Scientist: The target is Activator of Hsp90 ATPase homologue 1/2-like C-terminal domain-containing protein.

Its sequence is: MNTADFTTTILVSQSPEEVFNAVTNVRGWWSEEIEGNTAAQNDQFDYHYEDVHRCKIELIEVIPNQKVVWLVKENYFNFTEDKTEWTGTKPTFEITAKDGKTELRFTHFGLTSEYECFEICRGAWTNYIQNSLKKLIETGKGEPNATGKPQTENEKRLSKS

The starting minibinder is: NLKERFKEIFRIYSEYMLKAYELLKEGDEEGFREALREFIRKMKEKGVPPEFLEELEELVENSDDLWEIFEAMIYLKPKIKANKRLQQ

Predicted complex (target, then binder):
């Protein structure tokens, strides 16, 4: 059975430093409601998305302009039998200069197709990395989840029924 | 029942993953190894097949690289989930 970790890659014209600054500005691309610190080694932050997903993350390795490694210390999903699936996994950002451009490789080490959440999480990560974070890097403005009220593609889809 | 057994397995995994990480971060090598020995014992008691635990057990006793040991723990959960699906 294939158990490859989820990975996705973007290529941008901005510098490794600009990419690094965007990655560590998690409120700028993932969620405006991030509580805590997101930029330095040993920083910790909490994420939530409605009552669907909550997690606590620590930055366990930060190499300026090159690498950021998150460890998921706590996790709750309301839609899986194993509520804790992300616990112990490592969302990882690797930044490489390539011929005047910069590659960002995102790998969620431990997130494999054996997980109940895989298809949903693969779709969400693809959107946040390929769309939101890329826009933050390229334009200075991403598309994080907004503060206050839940807004989701699911709510829009459900309202059409 | 099988569903409740796996709930306990994943609860224990989450508890010991965090405990092991904090000990690793503190540089407490003996505490880290002992936490993982206890984790392995509890996994065996819950019926996790010994063959899934062999690599981790070998590393806990013989590796000088604690991050290598911790990585082996991370990938234990996908193996357990694959086994759970076959039992269902």
């Amino acid at each position: 059975m294939n158990t490859a970790d989820f990975t996705t890659t973007i290529l941008v014209s901005q510098s490794p430093e600009e990419v690094f600054n965007a990655v560590t500005n998690v409120r700028g691309w993932w969620s405006e409601e991030i509580e805590g610190n997101t930029a330095a080694q040993n920083d910790q932050f909490d994420y939530h998305y409605e009552d669907v997903h909550r997690c606590k993350i620590e930055l366990i390795e930060v190499i300026p302009n090159q690498k950021v490694v998150w460890l998921v210390k706590e996790n709750y999903f309301n839609f899986t039998e194993d509520k804790t699936e992300w616990t112990g996994t490592k969302p990882t950002f690797e930044i490489t200069a390539k011929d005047g451009k910069t590659e960002l490789r995102f790998t969620h080490f431990g997130l494999t197709s054996e997980y109940e959440c895989f298809e949903i999480c693969r779709g969400a990560w693809t959107n946040y990395i390929q769309n939101s974070l890329k826009k933050l890097i390229e334009t200075g403005k991403g598309e994080p989840n907004a503060t206050g009220k839940p807004q989701t593609e699911n709510e829009k889809r459900l309202s059409k029924s | 029942n099988l569903k409740e057994r796996f709930k306990e397995i994943f609860r224990i995994y989450s508890e010991y993953m965090l405990k092991a990480y904090e000990l690793l971060k503190e540089g407490d090598e003996e505490g880290f190894r002992e936490a993982l020995r206890e984790f392995i014992r509890k996994m065996k008691e819950k019926g996790v097949p010994p063959e899934f635990l062999e690599e981790l057990e070998e590393l806990v006793e013989n590796s000088d690289d604690l991050w290598e040991i911790f990585e082996a723990m991370i990938y234990l959960k996908p193996k357990i989930k694959a086994n759970k699906r076959l039992q269902q």

Colleague: All the structures and binding outcomes here are computational estimates, and none has been measured.

Scientist: What does S14E+Y75L do to the binder in the first round?

Colleague: It comes out far behind the starting design in the prediction. Glutamate keeps serine's hydrogen bond to target T84 and adds packing against T84 and T87. Leucine loses tyrosine's hydrogen bond to target D5 and its packing against D5 and G110. That loss may be the cost, though the paired edits cannot be separated.

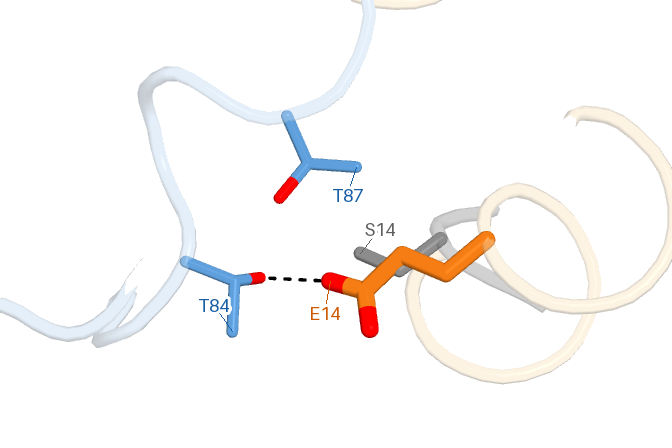
S14E beside target T84 and T87, with the old side chain gray, the new one orange and target residues blue. The close-ups each come from a single predicted structure, whose polar contacts are dashed; the description keeps to bonds found in a majority of the models.

Scientist: How about F10Y+W67E?

Colleague: That pair comes out ahead in the prediction and becomes the current lead. Tyrosine rests against target D82 as phenylalanine did, while glutamate gives up tryptophan's contact with target I60. Elsewhere, binder M17 leaves target L71, and binder K84 loses its salt bridge to target E81. These contacts don't explain the gain.

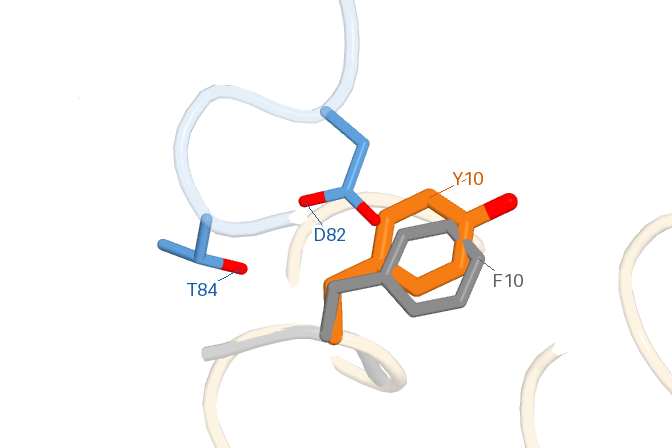
F10Y with target D82 and T84.

Scientist: With those edits carried forward, what happens with S14K+Y75Q?

Colleague: The prediction puts it far behind the current lead. Lysine still touches target T87 but lacks serine's hydrogen bond to T84. Glutamine only grazes target D5, whereas tyrosine packed against and hydrogen-bonded to both D5 and G110, the latter through its backbone. A flexible amide may be a poor substitute for a ring that holds its hydroxyl in place.

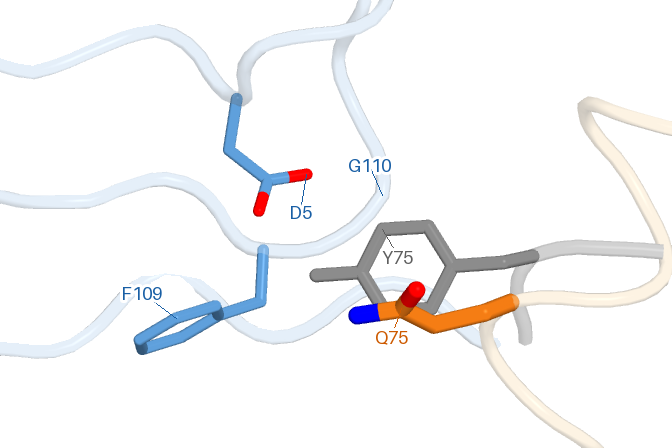
Y75Q with target D5, F109 and G110.

Scientist: And the same glutamine in M17V+Y75Q?

Colleague: Again the design comes out far behind. The shorter valine contacts target T87 where methionine met G88, and glutamine makes no lasting contact. Sharing Y75Q with the previous round makes the missing tyrosine a likely cause, without isolating it.

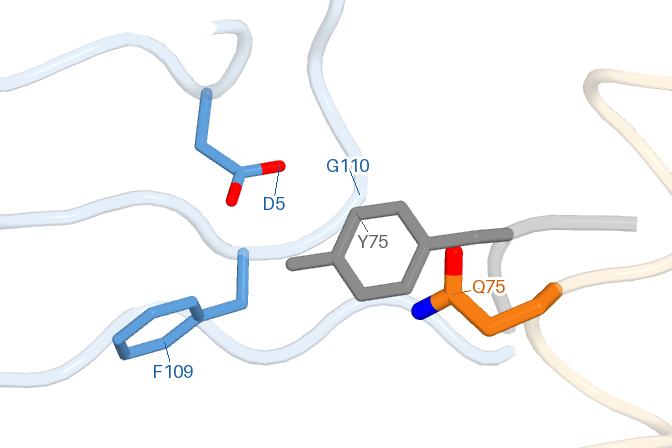
Y75Q near target D5, F109 and G110.

Scientist: What does Y21R+K81R give?

Colleague: It comes out behind, with the binder in a different predicted pose. Binder Y21 hydrogen-bonded to target E58 and lay against E58, I60 and L71; arginine pairs with target E74 instead. Binder K81 formed salt bridges with target D82, E85 and E116, and arginine retains only the one to D82. Keeping the charge evidently doesn't guarantee the network, though either edit could have moved the binder.

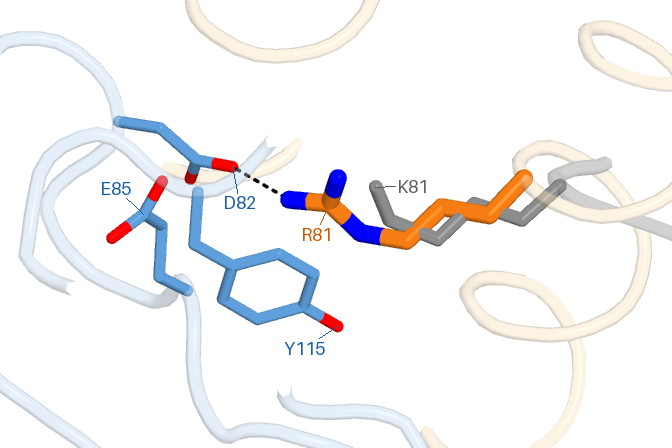
K81R with target D82, E85 and Y115, the old binder laid onto the new pose.

Scientist: Where does L18F+K81E land?

Colleague: Far behind in the prediction, and the binder cannot be placed reliably, so its new contacts are unknown. Previously, binder L18 leaned on target K73 and binder K81 paired with acidic target residues. Putting glutamate among those carboxylates plausibly causes repulsion, although the bulkier phenylalanine may contribute.

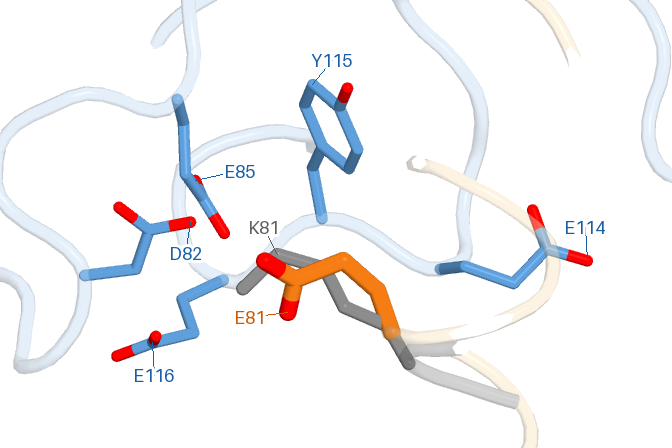
K81E with target D82, E85, E114, Y115 and E116, the variant laid onto the earlier design's pose.

Scientist: What about L18D+Y21W?

Colleague: This one comes out far behind the current lead. Aspartate trades leucine's packing against target K73 for a salt bridge. Tryptophan keeps the hydrogen bond to target E58 and the contacts with I60 and L71, but no longer packs against E58. So much survives that the contacts hardly explain the drop. One possibility is that the salt bridge fails to repay the cost of stripping water from aspartate.

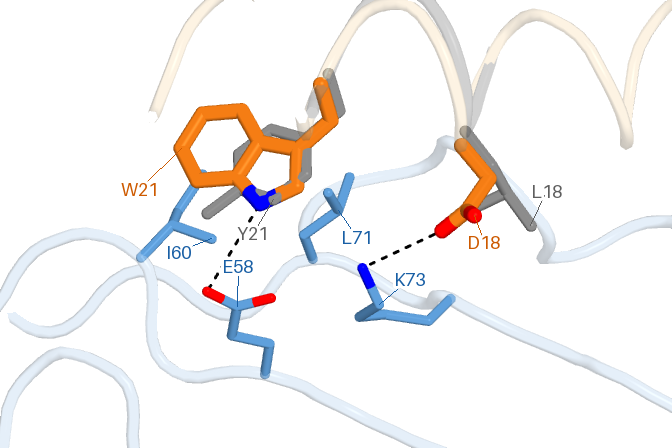
Y21W and L18D with target E58, I60, L71 and K73.

Scientist: How does L18I+E71D fare?

Colleague: It comes out ahead in the prediction, and both edits join the current lead. Isoleucine keeps leucine's contact with target K73 and also reaches T87. Aspartate forms a salt bridge with target K90, where the previous lead's glutamate had no stable partner. Binder F70 also gains packing against target K90, and binder K84 regains its bridge to target E81. Both edits preserve chemistry while changing shape, so a closer fit at either site could be responsible.

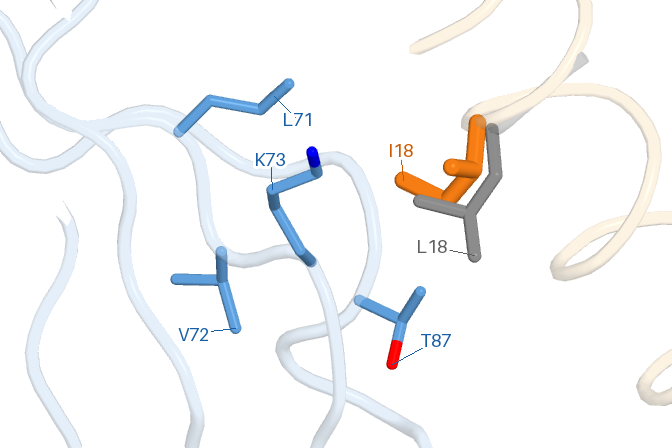
L18I with target L71, V72, K73 and T87.

Scientist: From that lead, what does Y10L+S14F do?

Colleague: It falls far behind in the prediction. Leucine touches target D82 as tyrosine did. Phenylalanine contacts target E74 and T87 but cannot make serine's hydrogen bond to T84, and binder I18 loses target T87. A large ring replacing a small side chain may disturb the neighboring packing.

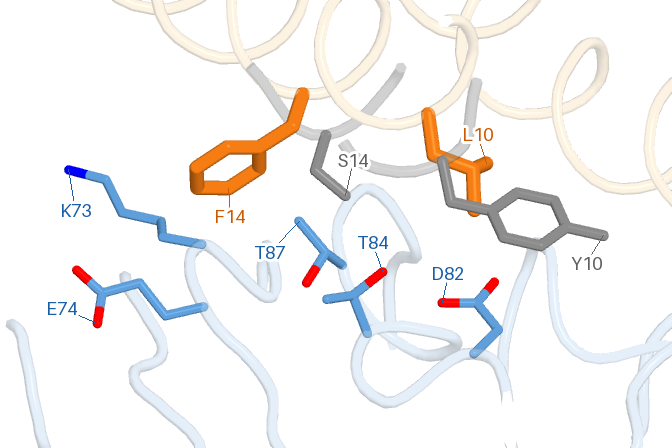
S14F and Y10L with target K73, E74, D82, T84 and T87.

Scientist: And K25V+P78L?

Colleague: That also comes out far behind. Valine removes the salt bridge from binder K25 to target E58 and finds no replacement. Leucine keeps proline's contact with target Y115 but exchanges E114 for T112. The lost charge pair, the altered fit against that loop, or both could matter.

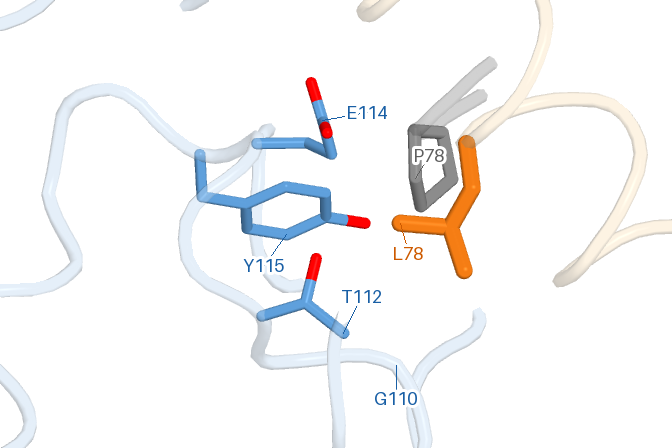
P78L with target G110, T112, E114 and Y115.

Scientist: What comes of E22M+A82V?

Colleague: The prediction has it about level, so the current lead stays. Binder E22 had a salt bridge to target K73 but also sat near the like charge of target E58. Methionine removes both and only brushes K73, so the effects may cancel. Valine, like alanine, hardly reaches target E114.

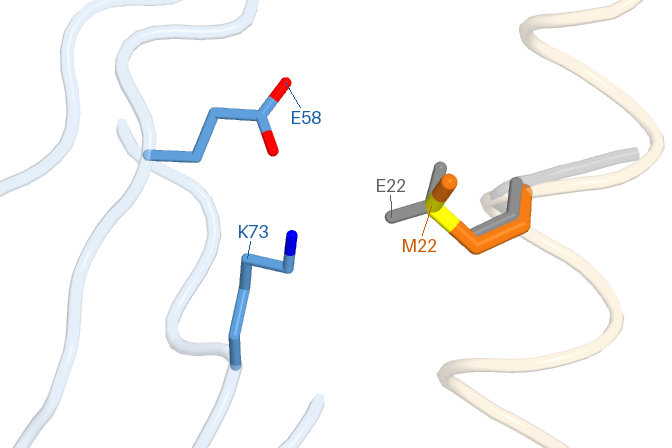
E22M with target E58 and K73.

Scientist: How does the round with P78M+R85L go?

Colleague: The design comes out behind. Methionine contacts target T112 and E114 but loses proline's contact with Y115. Leucine just skims target E114, where arginine packed and hydrogen-bonded to the backbone. Both replacements for binder P78 are longer and reach target T112, which hints that a compact residue suits this spot, though neither appears alone.

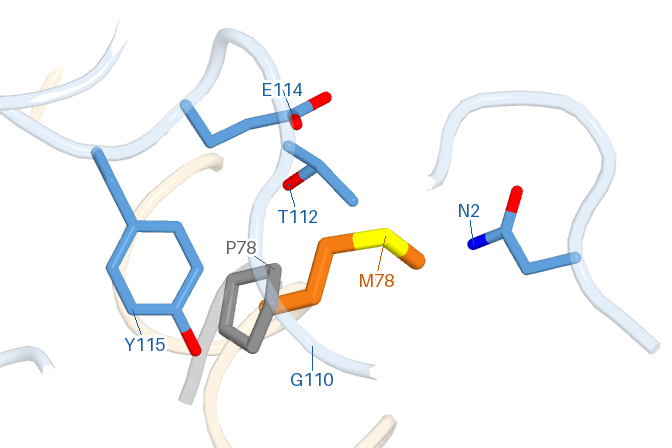
P78M with target T112, E114 and Y115.

Scientist: What about Y75A+K84M?

Colleague: It comes out behind in the prediction. Alanine has neither the ring nor the hydroxyl with which tyrosine engaged target D5 and G110, and neutral methionine loses lysine's salt bridge to target E81. Neither new side chain holds a contact, so either loss could account for the result.

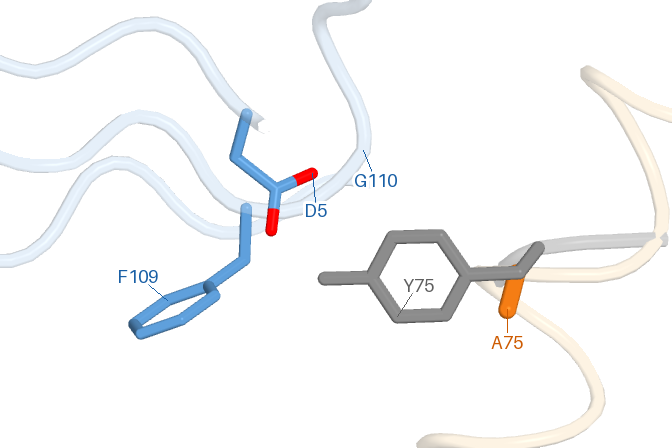
Y75A with target D5, F109 and G110.

Scientist: And Y21N+Y75T?

Colleague: The prediction places that far behind the current lead. Asparagine still touches target L71 but loses E58 and I60, while threonine holds neither target D5 nor G110. Small polar side chains probably cannot cover the surfaces that the two tyrosines span.

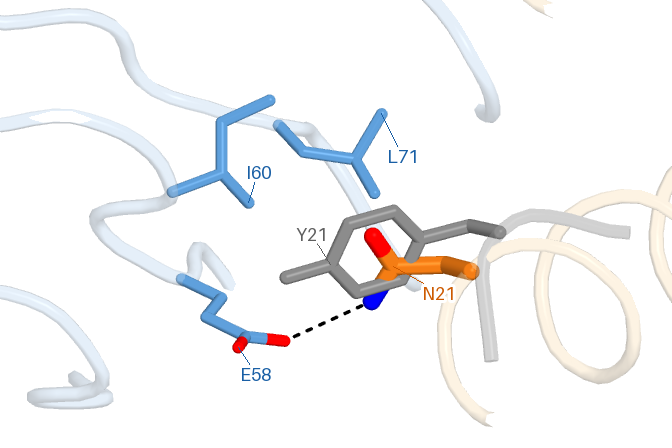
Y21N with target E58, I60 and L71.

Scientist: What happens with S14Y+Y21R?

Colleague: It comes out far behind. The new tyrosine keeps serine's links to target T84 and T87 and adds hydrogen bonds to D82 and the T84 backbone. Arginine, however, keeps only target L71 from the old ring's contacts and sits near the positive target K90. Binder I18 also loses target K73 and T87. Extra hydrogen bonds at one site apparently don't offset repulsion and lost packing elsewhere.

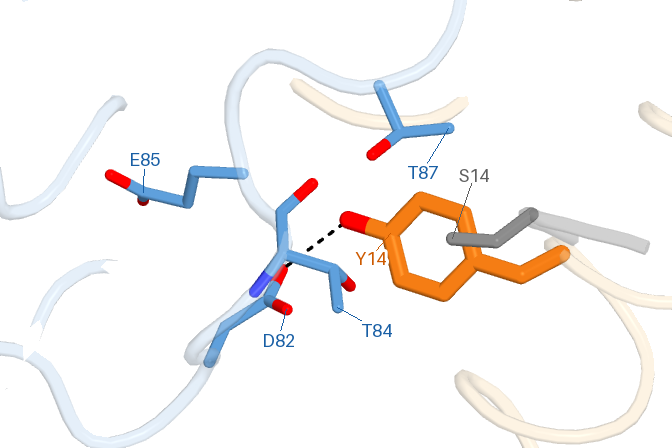
S14Y with target D82, T84, E85 and T87.

Scientist: How does F70V+A82V compare?

Colleague: It comes out roughly even, leaving the current lead in place. At binder position 70, valine loses the ring's packing against target L71 and K90; at 82, it rests against target E114, which alanine scarcely reached. Binder Y21 shifts from target E58 toward G88 and K90. The changes may balance, or each may matter little.

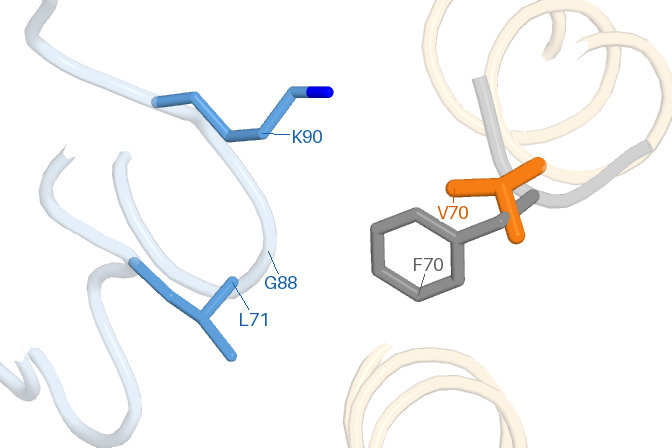
F70V with target L71, G88 and K90.

Scientist: And F70V+A82G?

Colleague: It is about level in the prediction too, and isn't carried forward. Valine again loses target L71 and K90, while glycine, like alanine, only grazes E114. With no added packing at binder position 82 to compensate, the F70 ring looks dispensable. The hydrogen bonds from binder S14 to target T84 and binder Y21 to target E58 also disappear, suggesting that size and packing count for more at those positions.

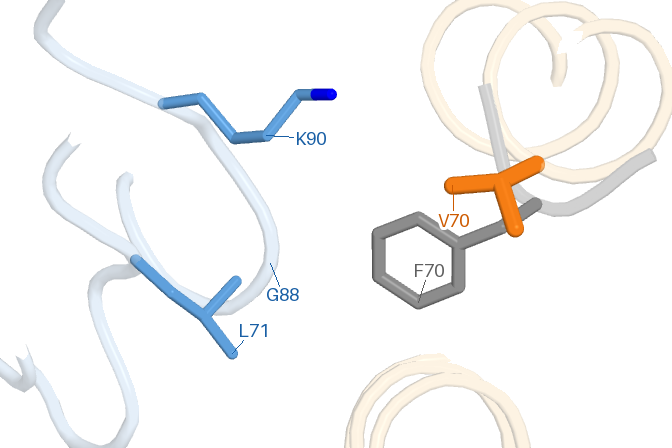
F70V beside target L71, G88 and K90.

Scientist: Which design is best overall?

Colleague: The one carrying F10Y+L18I+W67E+E71D. It comes out far ahead of the start in the prediction, with a confidently modelled interface.

Its sequence is: NLKERFKEIYRIYSEYMIKAYELLKEGDEEGFREALREFIRKMKEKGVPPEFLEELEELVENSDDLEEIFDAMIYLKPKIKANKRLQQ

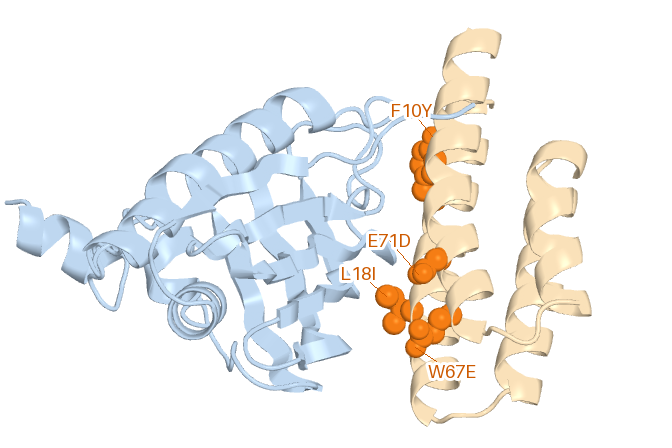
The whole final complex, with the target pale blue, the binder pale orange and side chains that differ from the start as orange spheres.

Scientist: So what does this target want from a binder?

Colleague: Since the edits come in pairs, preferences at single positions are inferences. On the binder's first helix, the predictions favor tyrosine at 21 across target I60 and L71, a small serine at 14 beside target T84, isoleucine at 18 against target K73 and T87, and lysine at 25 facing target E58.

On the binder's fourth helix, they favor tyrosine at 75 against target D5 and G110, compact proline at 78 against target E114 and Y115, and aspartate at 71 opposite target K90. Positive side chains suit the target's acidic loops, with binder K81 bridging target D82, E85 and E116, flanked by binder K77, K84 and R85.

Binder positions 22, 70 and 82 appear tolerant, and tryptophan at 67 seems unnecessary. The predictions argue against replacing binder Y21 or Y75, enlarging the side chain at 14 or 78, or putting a negative charge at 81.